The target is the GW domain of the bifunctional autolysin from Staphylococcus epidermidis: KQTQSIGKYSVKPTNNGLYSIAWGTKNQQLLAPNTLANQAFNASKAVYVGKDLYLYGTVNNRTGWIAAKDLIQNST

The starting antibody Fv, numbered sequentially along each chain, is: VH: EVQLVESGGGLVQPGGSLRLSCAASGFNSLLTWSNWVRQAPGKGLEWVGQIINLALSTTTHYAESVKGRFTISRDDSKNSLYLQMNSLKTEDTAVYYCARSSIVQREDFYWGQGTTVTVSS VL: DIVMTQTPLSLSVTPGQPASISCKSSQSLLSPSGINYFNWVLQKPGQSPQRLIYEASNRDSGVPDRFSGSGSGTDFTLKISRVEAEDVGVYYCMQDLDGLTFGQGTKLEIK

Folding the sequences together gives this model.
């Protein structure tokens, strides 16, 4: 079993929230968008749902899925 | 700054093989989407294939015209992309470009300068 | 396979005048997450391609604001508000939903 970081990101203020499944609906929302703005997201895996990419990781001590379009990669 | 530099082009007879390389510098994304695109003399742009790196998985996809003959691979230690071309045909004559993108930061999309492949007797 | 159809295939424009290029895709390029997987690419004479617009309307870094992209789903447009001599070249629309597919290209020339 291999765990690998796939990057550190910041969550956009205009994000759609953190979800228990990729492409989740409101009933699967773990954290609301306003709690995530500008927070650090540490990603561990990625999956395509159709062509849209979702990342799984940890933010604000919760673990779940966030749309890749809602993230900014922290590169230095 | 990001640079992509293709190499390995040249003159080859039909039925021959060539390996093209695309070396990247300054491109540091972990999740990458990379493509080969070619342009025959006087013609438009034609997609050849792609390689998608999701860190824990890698997939490739090819245009029907090259499937079974061309293989895309990568070497992360050299930050490089490769195109192995086998059973070359005269219609494969083209300038070959690599294009590489961050999957998450989609504004990070770059083209190389191209390398010329000529397939003729 | 997704087919991209560009019109016109050729433009001759007086400097300072506007230009418009249309592109239609055979399938919707709009994803459920709201991304249009649609791009405009310019190849200037003797140069490699360069992307101008991604996700239908986002200008790439360094692209002048006289270039604008619009449209969604299957119908997309590139507009150049005031054509300059440096804008000559071949403009391709490109989908990136499933592989890459290019339109036939539109050659822009100065009159």
């Amino acid at each position: 079993k291999q765990t690998q970081s796939i990057g550190k990101y910041s969550v956009k203020p205009t994000n759609n929230g953190l979800y228990s499944i990729a492409w989740g609906t409101k009933n699967q929302q773990l954290l609301a968008p306003n709690t995530l703005a500008n927070q650090a997201f540490n990603a561990s895996k990625a999956v395509y749902v159709g062509k849209d990419l979702y990342l799984y990781g940890t933010v604000n001590n919760r673990t779940g899925w966030i749309a890749a379009k809602d993230l900014i990669q922290n590169s230095t | 700054e990001v640079q992509l530099v293709e190499s390995g082009g040249g003159l080859v007879q039909p039925g021959g093989s060539l390996r093209l390389s695309c070396a990247a510098s300054g491109f540091n994304s972990l999740l990458t989407w990379s493509n080969w695109v070619r342009q025959a003399p006087g013609k438009g742009l034609e997609w050849v294939g792609q390689i998608i790196n999701l860190a824990l998985s890698t997939t490739t996809h090819y245009a029907e015209s090259v499937k079974g003959r061309f293989t895309i691979s990568r070497d992360d230690s050299k930050n490089s992309l490769y195109l192995q071309m086998n059973s070359l045909k005269t219609e494969d004559t083209a300038v070959y470009y690599c294009a590489r993108s961050s999957i998450v930061q989609r504004e990070d999309f770059y083209w190389g300068q191209g390398t010329t492949v000529t397939v003729s007797s | 396979d997704i087919v991209m159809t560009q019109t016109p295939l050729s433009l001759s424009v007086t400097p300072g005048q506007p230009a418009s290029i249309s592109c239609k895709s055979s399938q919707s390029l709009l994803s459920p997450s709201g991304i249009n997987y649609f791009n405009w690419v310019l190849q200037k004479p003797g140069q490699s391609p360069q992307r101008l617009i991604y996700e239908a309307s986002n200008r790439d870094s360094g692209v002048p604001d006289r270039f604008s992209g619009s449209g969604s789903g299957t119908d997309f447009t590139l507009k150049i508000s005031r054509v300059e001599a440096e804008d000559v070249g071949v403009y391709y629309c490109m989908q990136d939903l499933d592989g890459l597919t290019f339109g036939q290209g539109t050659k822009l020339e100065i009159k």

Every structure and outcome here is a computer prediction, and none has been tested in the laboratory.

Our first candidate carries VH L56N in CDR-H2 and VH Q105M in CDR-H3, and the pair is predicted to be tolerated. The asparagine trades leucine's contact with target Q4 for a hydrogen bond to Q2. The methionine still lies against target I72 and Q73 and reaches Y9, but gives up glutamine's hydrogen bond to the Q73 backbone. Gains and losses seem to cancel, so the starting design remains the parent, the one we mutate and compare against.

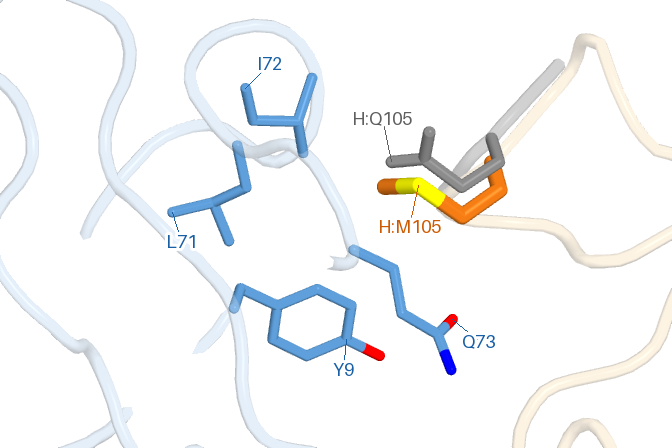
VH Q105M is shown with target Y9, L71, I72 and Q73, the old side chain in gray, the new in orange and the target in blue. These views use one predicted model apiece and draw its polar contacts as dashes; the text counts only contacts that most of the models share.

Next come VH S102R and I103D in CDR-H3, which are predicted to be damaging. In the parent, VH S102 only grazes target Q73, while VH I103 rests on target L53. The model cannot place this candidate reliably, but a carboxylate would plausibly make a poor partner for that leucine.

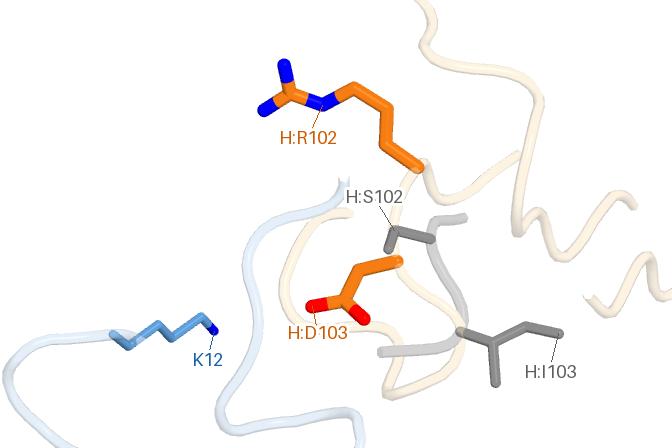
VH I103D and S102R appear near target K12, with the parent laid onto the new pose.

With VH N28T and L30I in CDR-H1, the model finds binding less likely. The original residues sit at the rim, the asparagine brushing target Q73 and the leucine I6 and G7. The new pose is uncertain, and such faint contacts do not explain the loss.

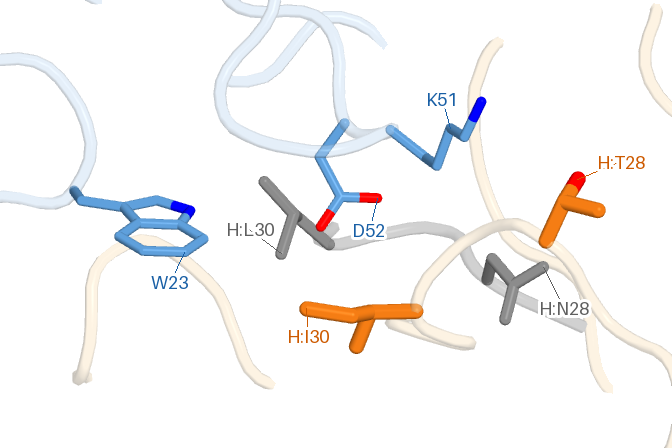
VH L30I and N28T are drawn with target W23, K51 and D52, the parent superimposed on the new pose.

Combining VH L31W with VL G34D and L97Y is predicted to be damaging. In the parent, VH L31 nestles against target I6 and L55, VL L97 lies along target K51, and VL G34 has no lasting partner. Larger rings may crowd the leucine sites, but without a dependable structure we cannot single out a mutation.

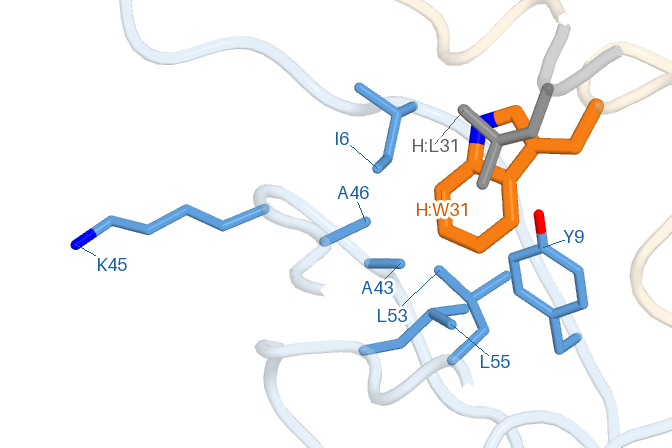
VH L31W is shown among target I6, Y9, A46, L53 and L55.

VH L54F, alone in CDR-H2, makes the Fv less likely to bind, by the model. The leucine fits against target Y48 and L53, and no clear pose emerges with phenylalanine. Both are hydrophobic, so the trouble is probably size or shape.

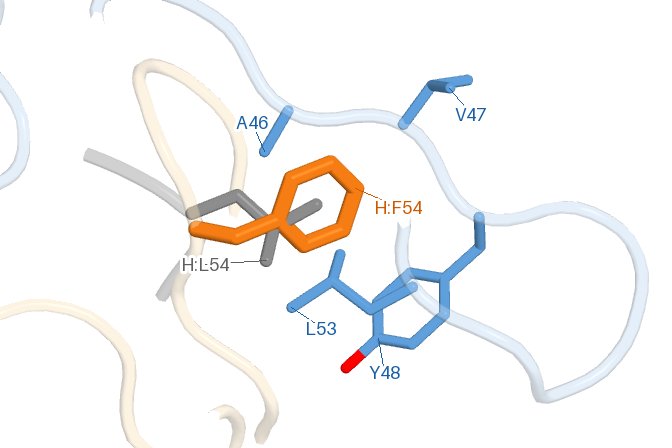
VH L54F is drawn beside target A46, V47, Y48 and L53.

For VH S29T with VH V104F, the prediction is a damaging change. The serine only skims target Q73, whereas the valine sits against target Y9 and L71. A ring may be too large there, though the candidate's placement is unsure and the threonine could contribute.

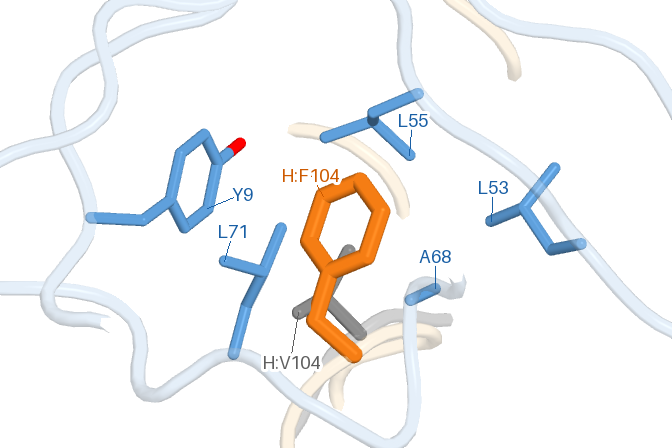
VH V104F appears with target Y9, L53, L55, A68 and L71.

VH I103M is predicted to be tolerated. The isoleucine contacts target L53, and a flexible, nonpolar methionine could plausibly do similar work, although the modelled pose is too uncertain to show it. The parent keeps its isoleucine.

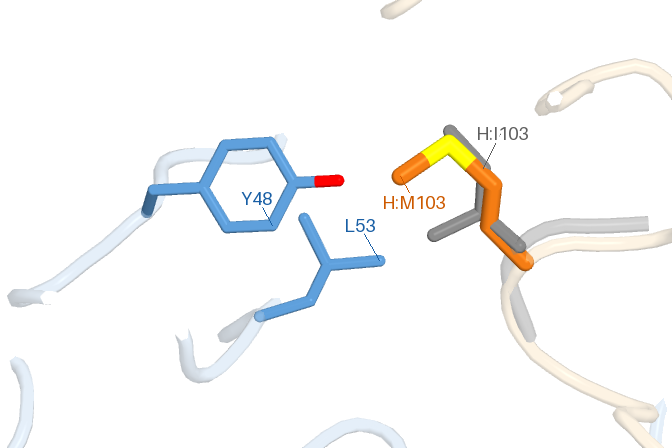
VH I103M is shown next to target Y48 and L53.

Now take VL Y37Q in CDR-L1 and VL D96G in CDR-L3, which the model rates less likely to bind. The tyrosine leans on target K51 and hydrogen bonds to both the K51 backbone and D52, while the backbone of VL D96 also bonds to that lysine. We have no trustworthy new pose, but removing the ring and adding a flexible glycine could loosen this network.

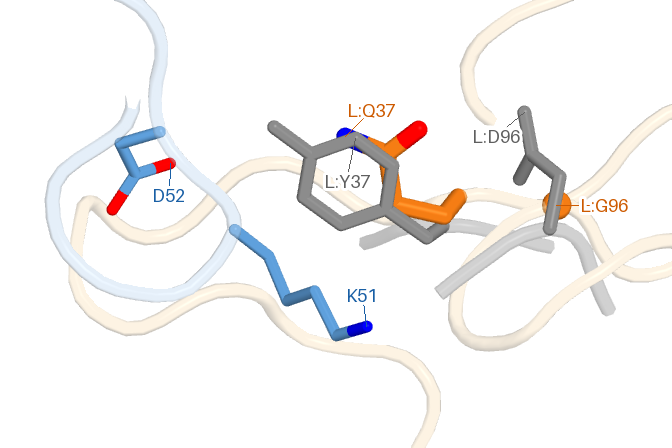
VL Y37Q and D96G are drawn with target K51 and D52.

The three aromatic mutations VH V104Y, VL S33F and VL L97Y are together predicted to be damaging. They replace the valine on target Y9 and L71, the leucine on target K51, and a serine that hydrogen bonds to target D52 and, through its backbone, to D52 and K69. The new contacts are unresolved, but this is another setback involving a ring at VH 104.

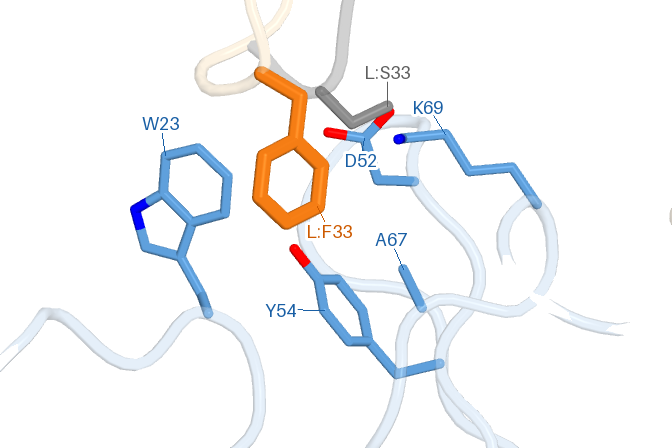
VL S33F is shown among target W23, D52, Y54, A67 and K69.

Pairing VH A55Y with VL S33W lowers the modelled likelihood of binding. Both originals are small and already touch the target, the alanine at I6 and the serine at D52 and K69. Either site may lack room for a big aromatic group, though the model settles on no convincing arrangement.

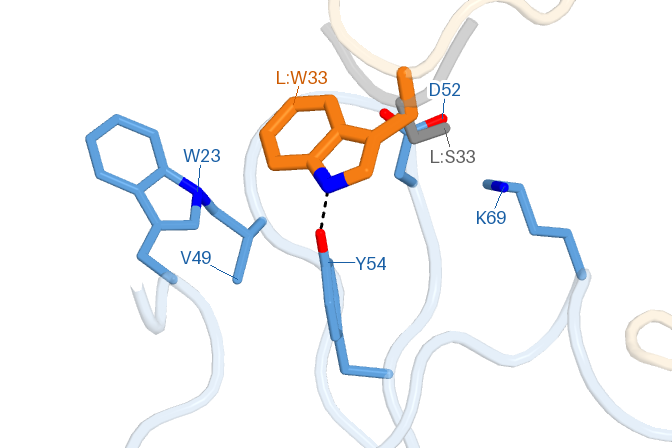
VL S33W appears with target W23, V49, D52, Y54 and K69.

The candidate with VH L31F, VL Y37H and VL L97W is also less likely to bind, by the model. It alters the contact with target I6 and L55 along with two contacts around target K51. The shorter histidine may miss tyrosine's hydrogen bonds, or the other rings may fit poorly; the pose is too doubtful to say.

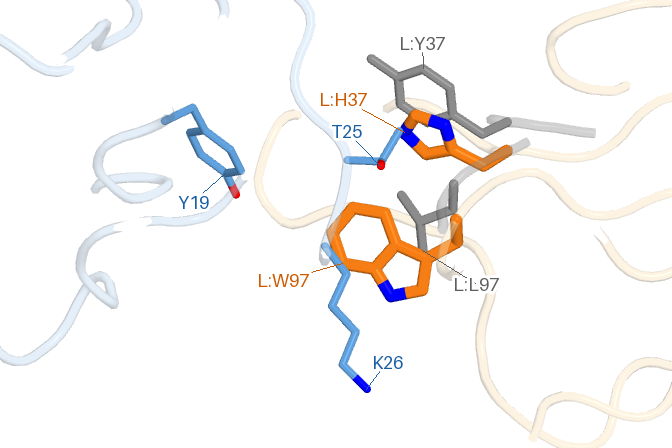
VL L97W and Y37H are drawn with target Y19, T25 and K26, the parent overlaid on the new pose.

VL S33L, by itself in CDR-L1, is predicted to be advantageous. Leucine gives up serine's side-chain hydrogen bond to target D52, and the backbone bond to K69 drops out in this structure. But it keeps the backbone bond to D52, still touches both residues, and now reaches target Y54 and A67. Covering that largely nonpolar patch seems to be worth more than the hydroxyl.

Elsewhere, VL D98 forms a salt bridge to target K51 as VL Y37 and D96 loosen their hold on it, and VH L56 eases off target Q4. This candidate becomes the parent.

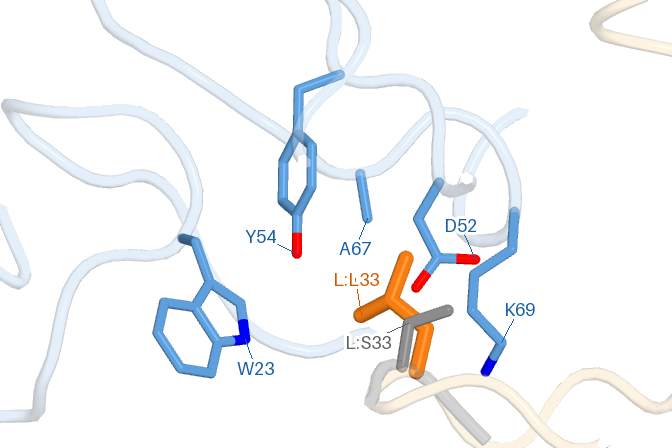
VL S33L is shown beside target W23, D52, Y54, A67 and K69.

On that background, VH I52R, I103A and D108A are predicted to be tolerated. The arginine replaces a light touch on target Y48 with a positive charge close to target K51. VH A103 keeps little of the contact with target L53, and VH 108 has no steady partner before or after. VH L31 and A55 lose contacts too, but VH W33 now meets target Y48 and hydrogen bonds to it, which may compensate. We carry none of these forward.

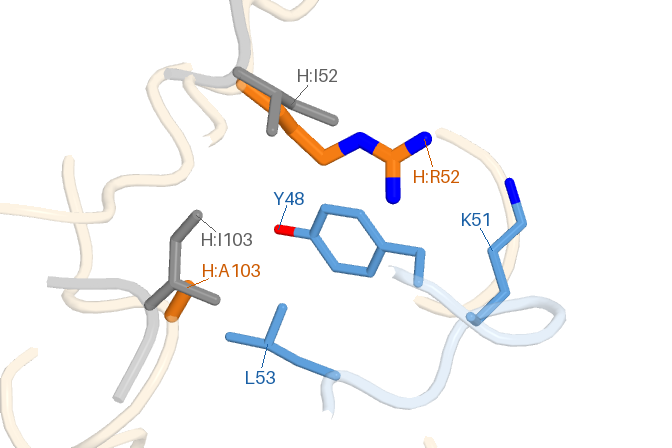
VH I103A and I52R appear with target Y48, K51 and L53.

VH S29Y and V104I together with VL Y37A are predicted to be damaging. In the parent, VH S29 just brushes target Q73, and VH V104 contacts target Y9, L55 and L71. Alanine cannot make the hydrogen bonds that VL Y37 offers target K51 and D52, so it is a reasonable suspect, though no reliable pose confirms this.

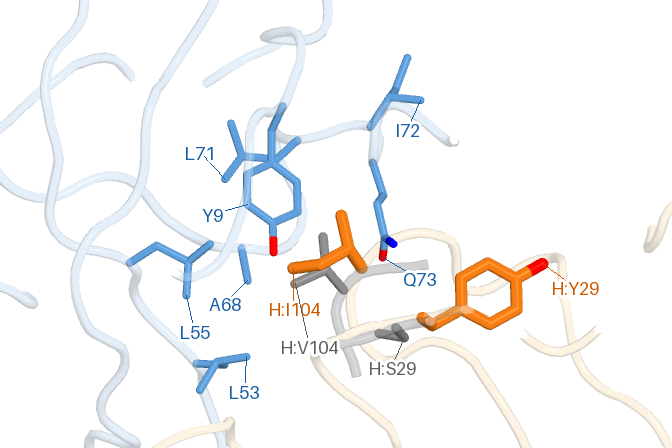
VH V104I and S29Y are drawn with target Y9, L55, L71 and Q73.

With VH L56N and V104I, the Fv is about as likely to bind as its parent, by the model. VH 56 stays marginal, and isoleucine meets the same target Y9, L55 and L71 that valine does. That site apparently accepts one more carbon, which points away from VH V104I as the cause of the previous loss. The parent is unchanged.

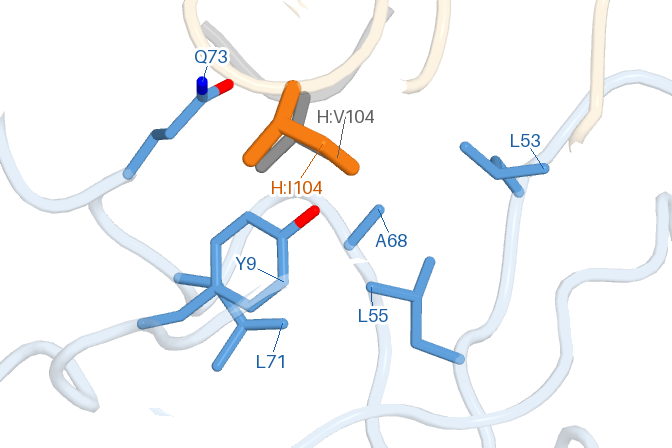
VH V104I is shown among target Y9, L53, L55, A68 and L71.

Next are VH S29Y and W33E in CDR-H1, and the model finds this candidate more likely to bind. The tyrosine lies against target Q73, which serine hardly reached, and the backbones of VH N28 and L30 now hydrogen bond to that glutamine. The glutamate replaces a tryptophan with no consistent contact and forms a salt bridge to target K51, while the bridge from VL D98 disappears.

Either the broader contact or the new charge pairing could account for the gain, since neither mutation is tried alone. Both pass into the new parent.

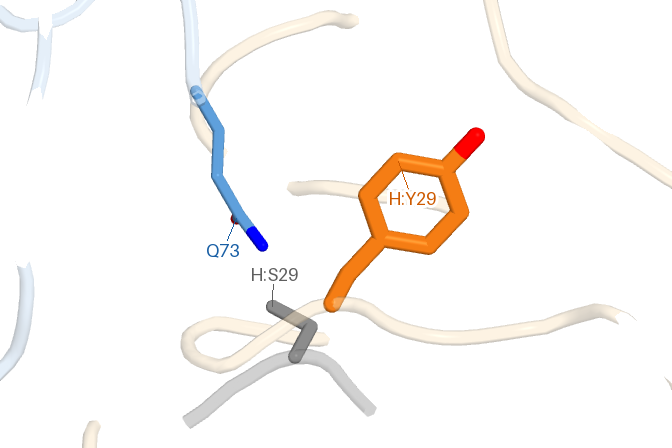
VH S29Y is drawn next to target Q73.

In the same loop, VH N28T, L30I and L31I are predicted to be advantageous. VH 28 and 30 keep their backbone hydrogen bonds to target Q73, and VH I30 adds close contact with target I6 and Q73. VH I31 stays on target L55 but lets go of I6.

Recall that VH N28T and L30I were unfavorable in the starting design. Perhaps these β-branched residues suit a loop already fastened to target Q73, or perhaps VH L31I makes the difference. All three join the parent.

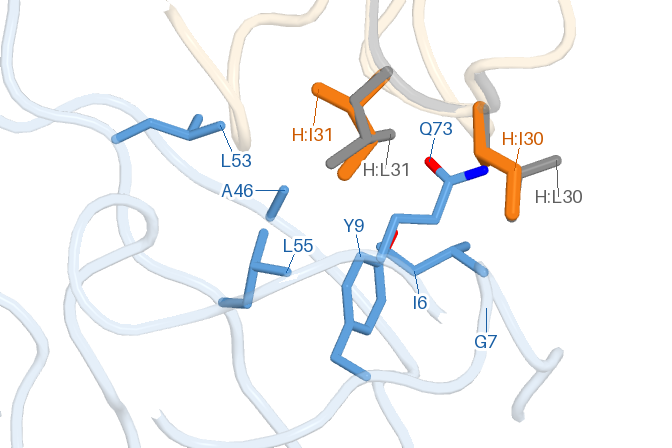
VH L30I and L31I appear with target I6, G7, Y9, L55 and Q73.

VH T28L and I31W with VL L97D are predicted to be severely damaging. Locally the contacts look attractive: the tryptophan spreads from target L55 to Y9 and the stretch from A43 to A46, and the aspartate makes a salt bridge with target K51. However, VH 28 and 30 both lose their backbone bonds to target Q73, and VH E33 loses its own bridge. The bulky ring may push CDR-H1 out of position, although the other mutations could share the blame. We keep the parent.

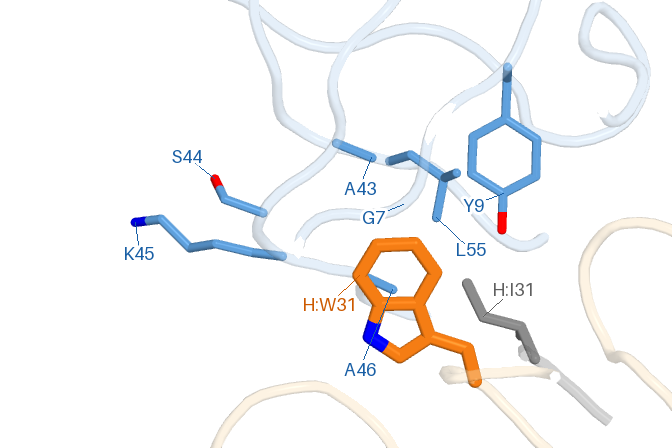
VH I31W is shown with target G7, Y9, A43, S44, K45, A46 and L55.

VL D96W in CDR-L3 leaves the Fv less likely to bind, by the model. Tryptophan retains the backbone hydrogen bond to target K51 and adds contact with that lysine, but it removes a negative charge from the neighborhood. Across the interface, VH T28 and I30 again lose their bonds to target Q73. The added contact apparently does not repay those losses, and the mutation is dropped.

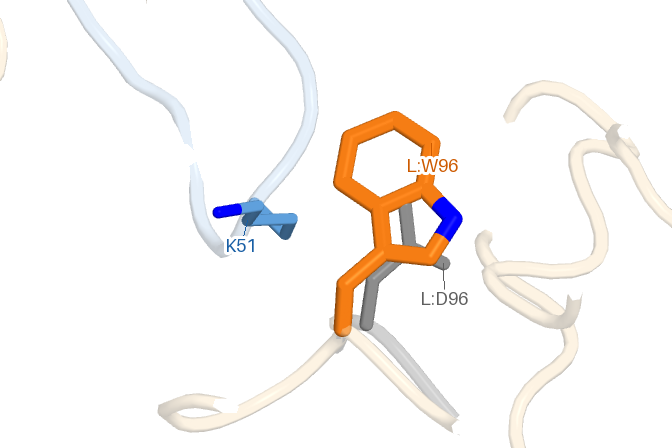
VL D96W is drawn beside target K51.

The best design in the series therefore carries VL S33L with VH N28T, S29Y, L30I, L31I and W33E. By the model it is far more likely to bind than the start, and its interface is predicted with moderate confidence.

Its sequence is: VH: EVQLVESGGGLVQPGGSLRLSCAASGFTYIITESNWVRQAPGKGLEWVGQIINLALSTTTHYAESVKGRFTISRDDSKNSLYLQMNSLKTEDTAVYYCARSSIVQREDFYWGQGTTVTVSS VL: DIVMTQTPLSLSVTPGQPASISCKSSQSLLSPLGINYFNWVLQKPGQSPQRLIYEASNRDSGVPDRFSGSGSGTDFTLKISRVEAEDVGVYYCMQDLDGLTFGQGTKLEIK

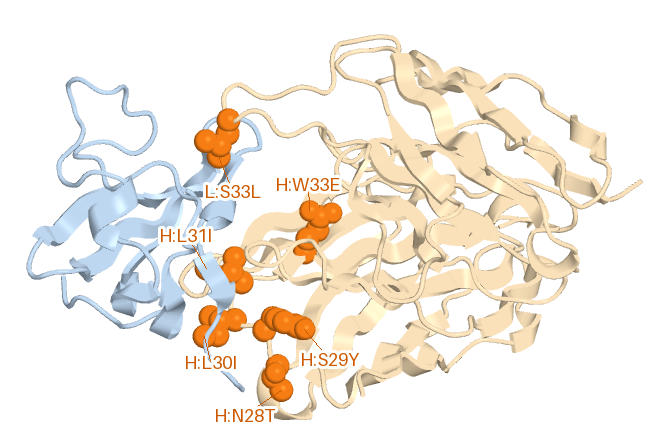
The whole final complex is shown with the target in pale blue, the binder in pale orange and the side chains that differ from the start as orange spheres.

So what does this target want from a binder? Along its strands, the predictions favor compact, nonpolar side chains: VH I30 and A55 on target I6, VH I31 on target L55, and VH I52, L54 and I103 over target Y48 and L53. Valine or isoleucine at VH 104 suits target Y9 and L71. Leucine at VL 33, reaching target Y54 and A67, is the one gain traced to a single mutation.

The predictions also favor two polar anchors. Target Q73 takes hydrogen bonds from VH Q105 and from the backbones of VH 28 and 30. At the other anchor, target K51 pairs with a glutamate at VH 33, target D52 bonds to VL S31, and the tyrosine at VL 37 links to both.

Avoid phenylalanine at VH 54 and tryptophan at VL 96. Be wary of aromatic rings at VH 31, VH 104, VL 33 and VL 97, and of replacing VL Y37, though that evidence comes only from combined mutations. And when a larger side chain offers extra contact, check the rest of the interface, because the predictions favor designs that keep CDR-H1 bonded to target Q73.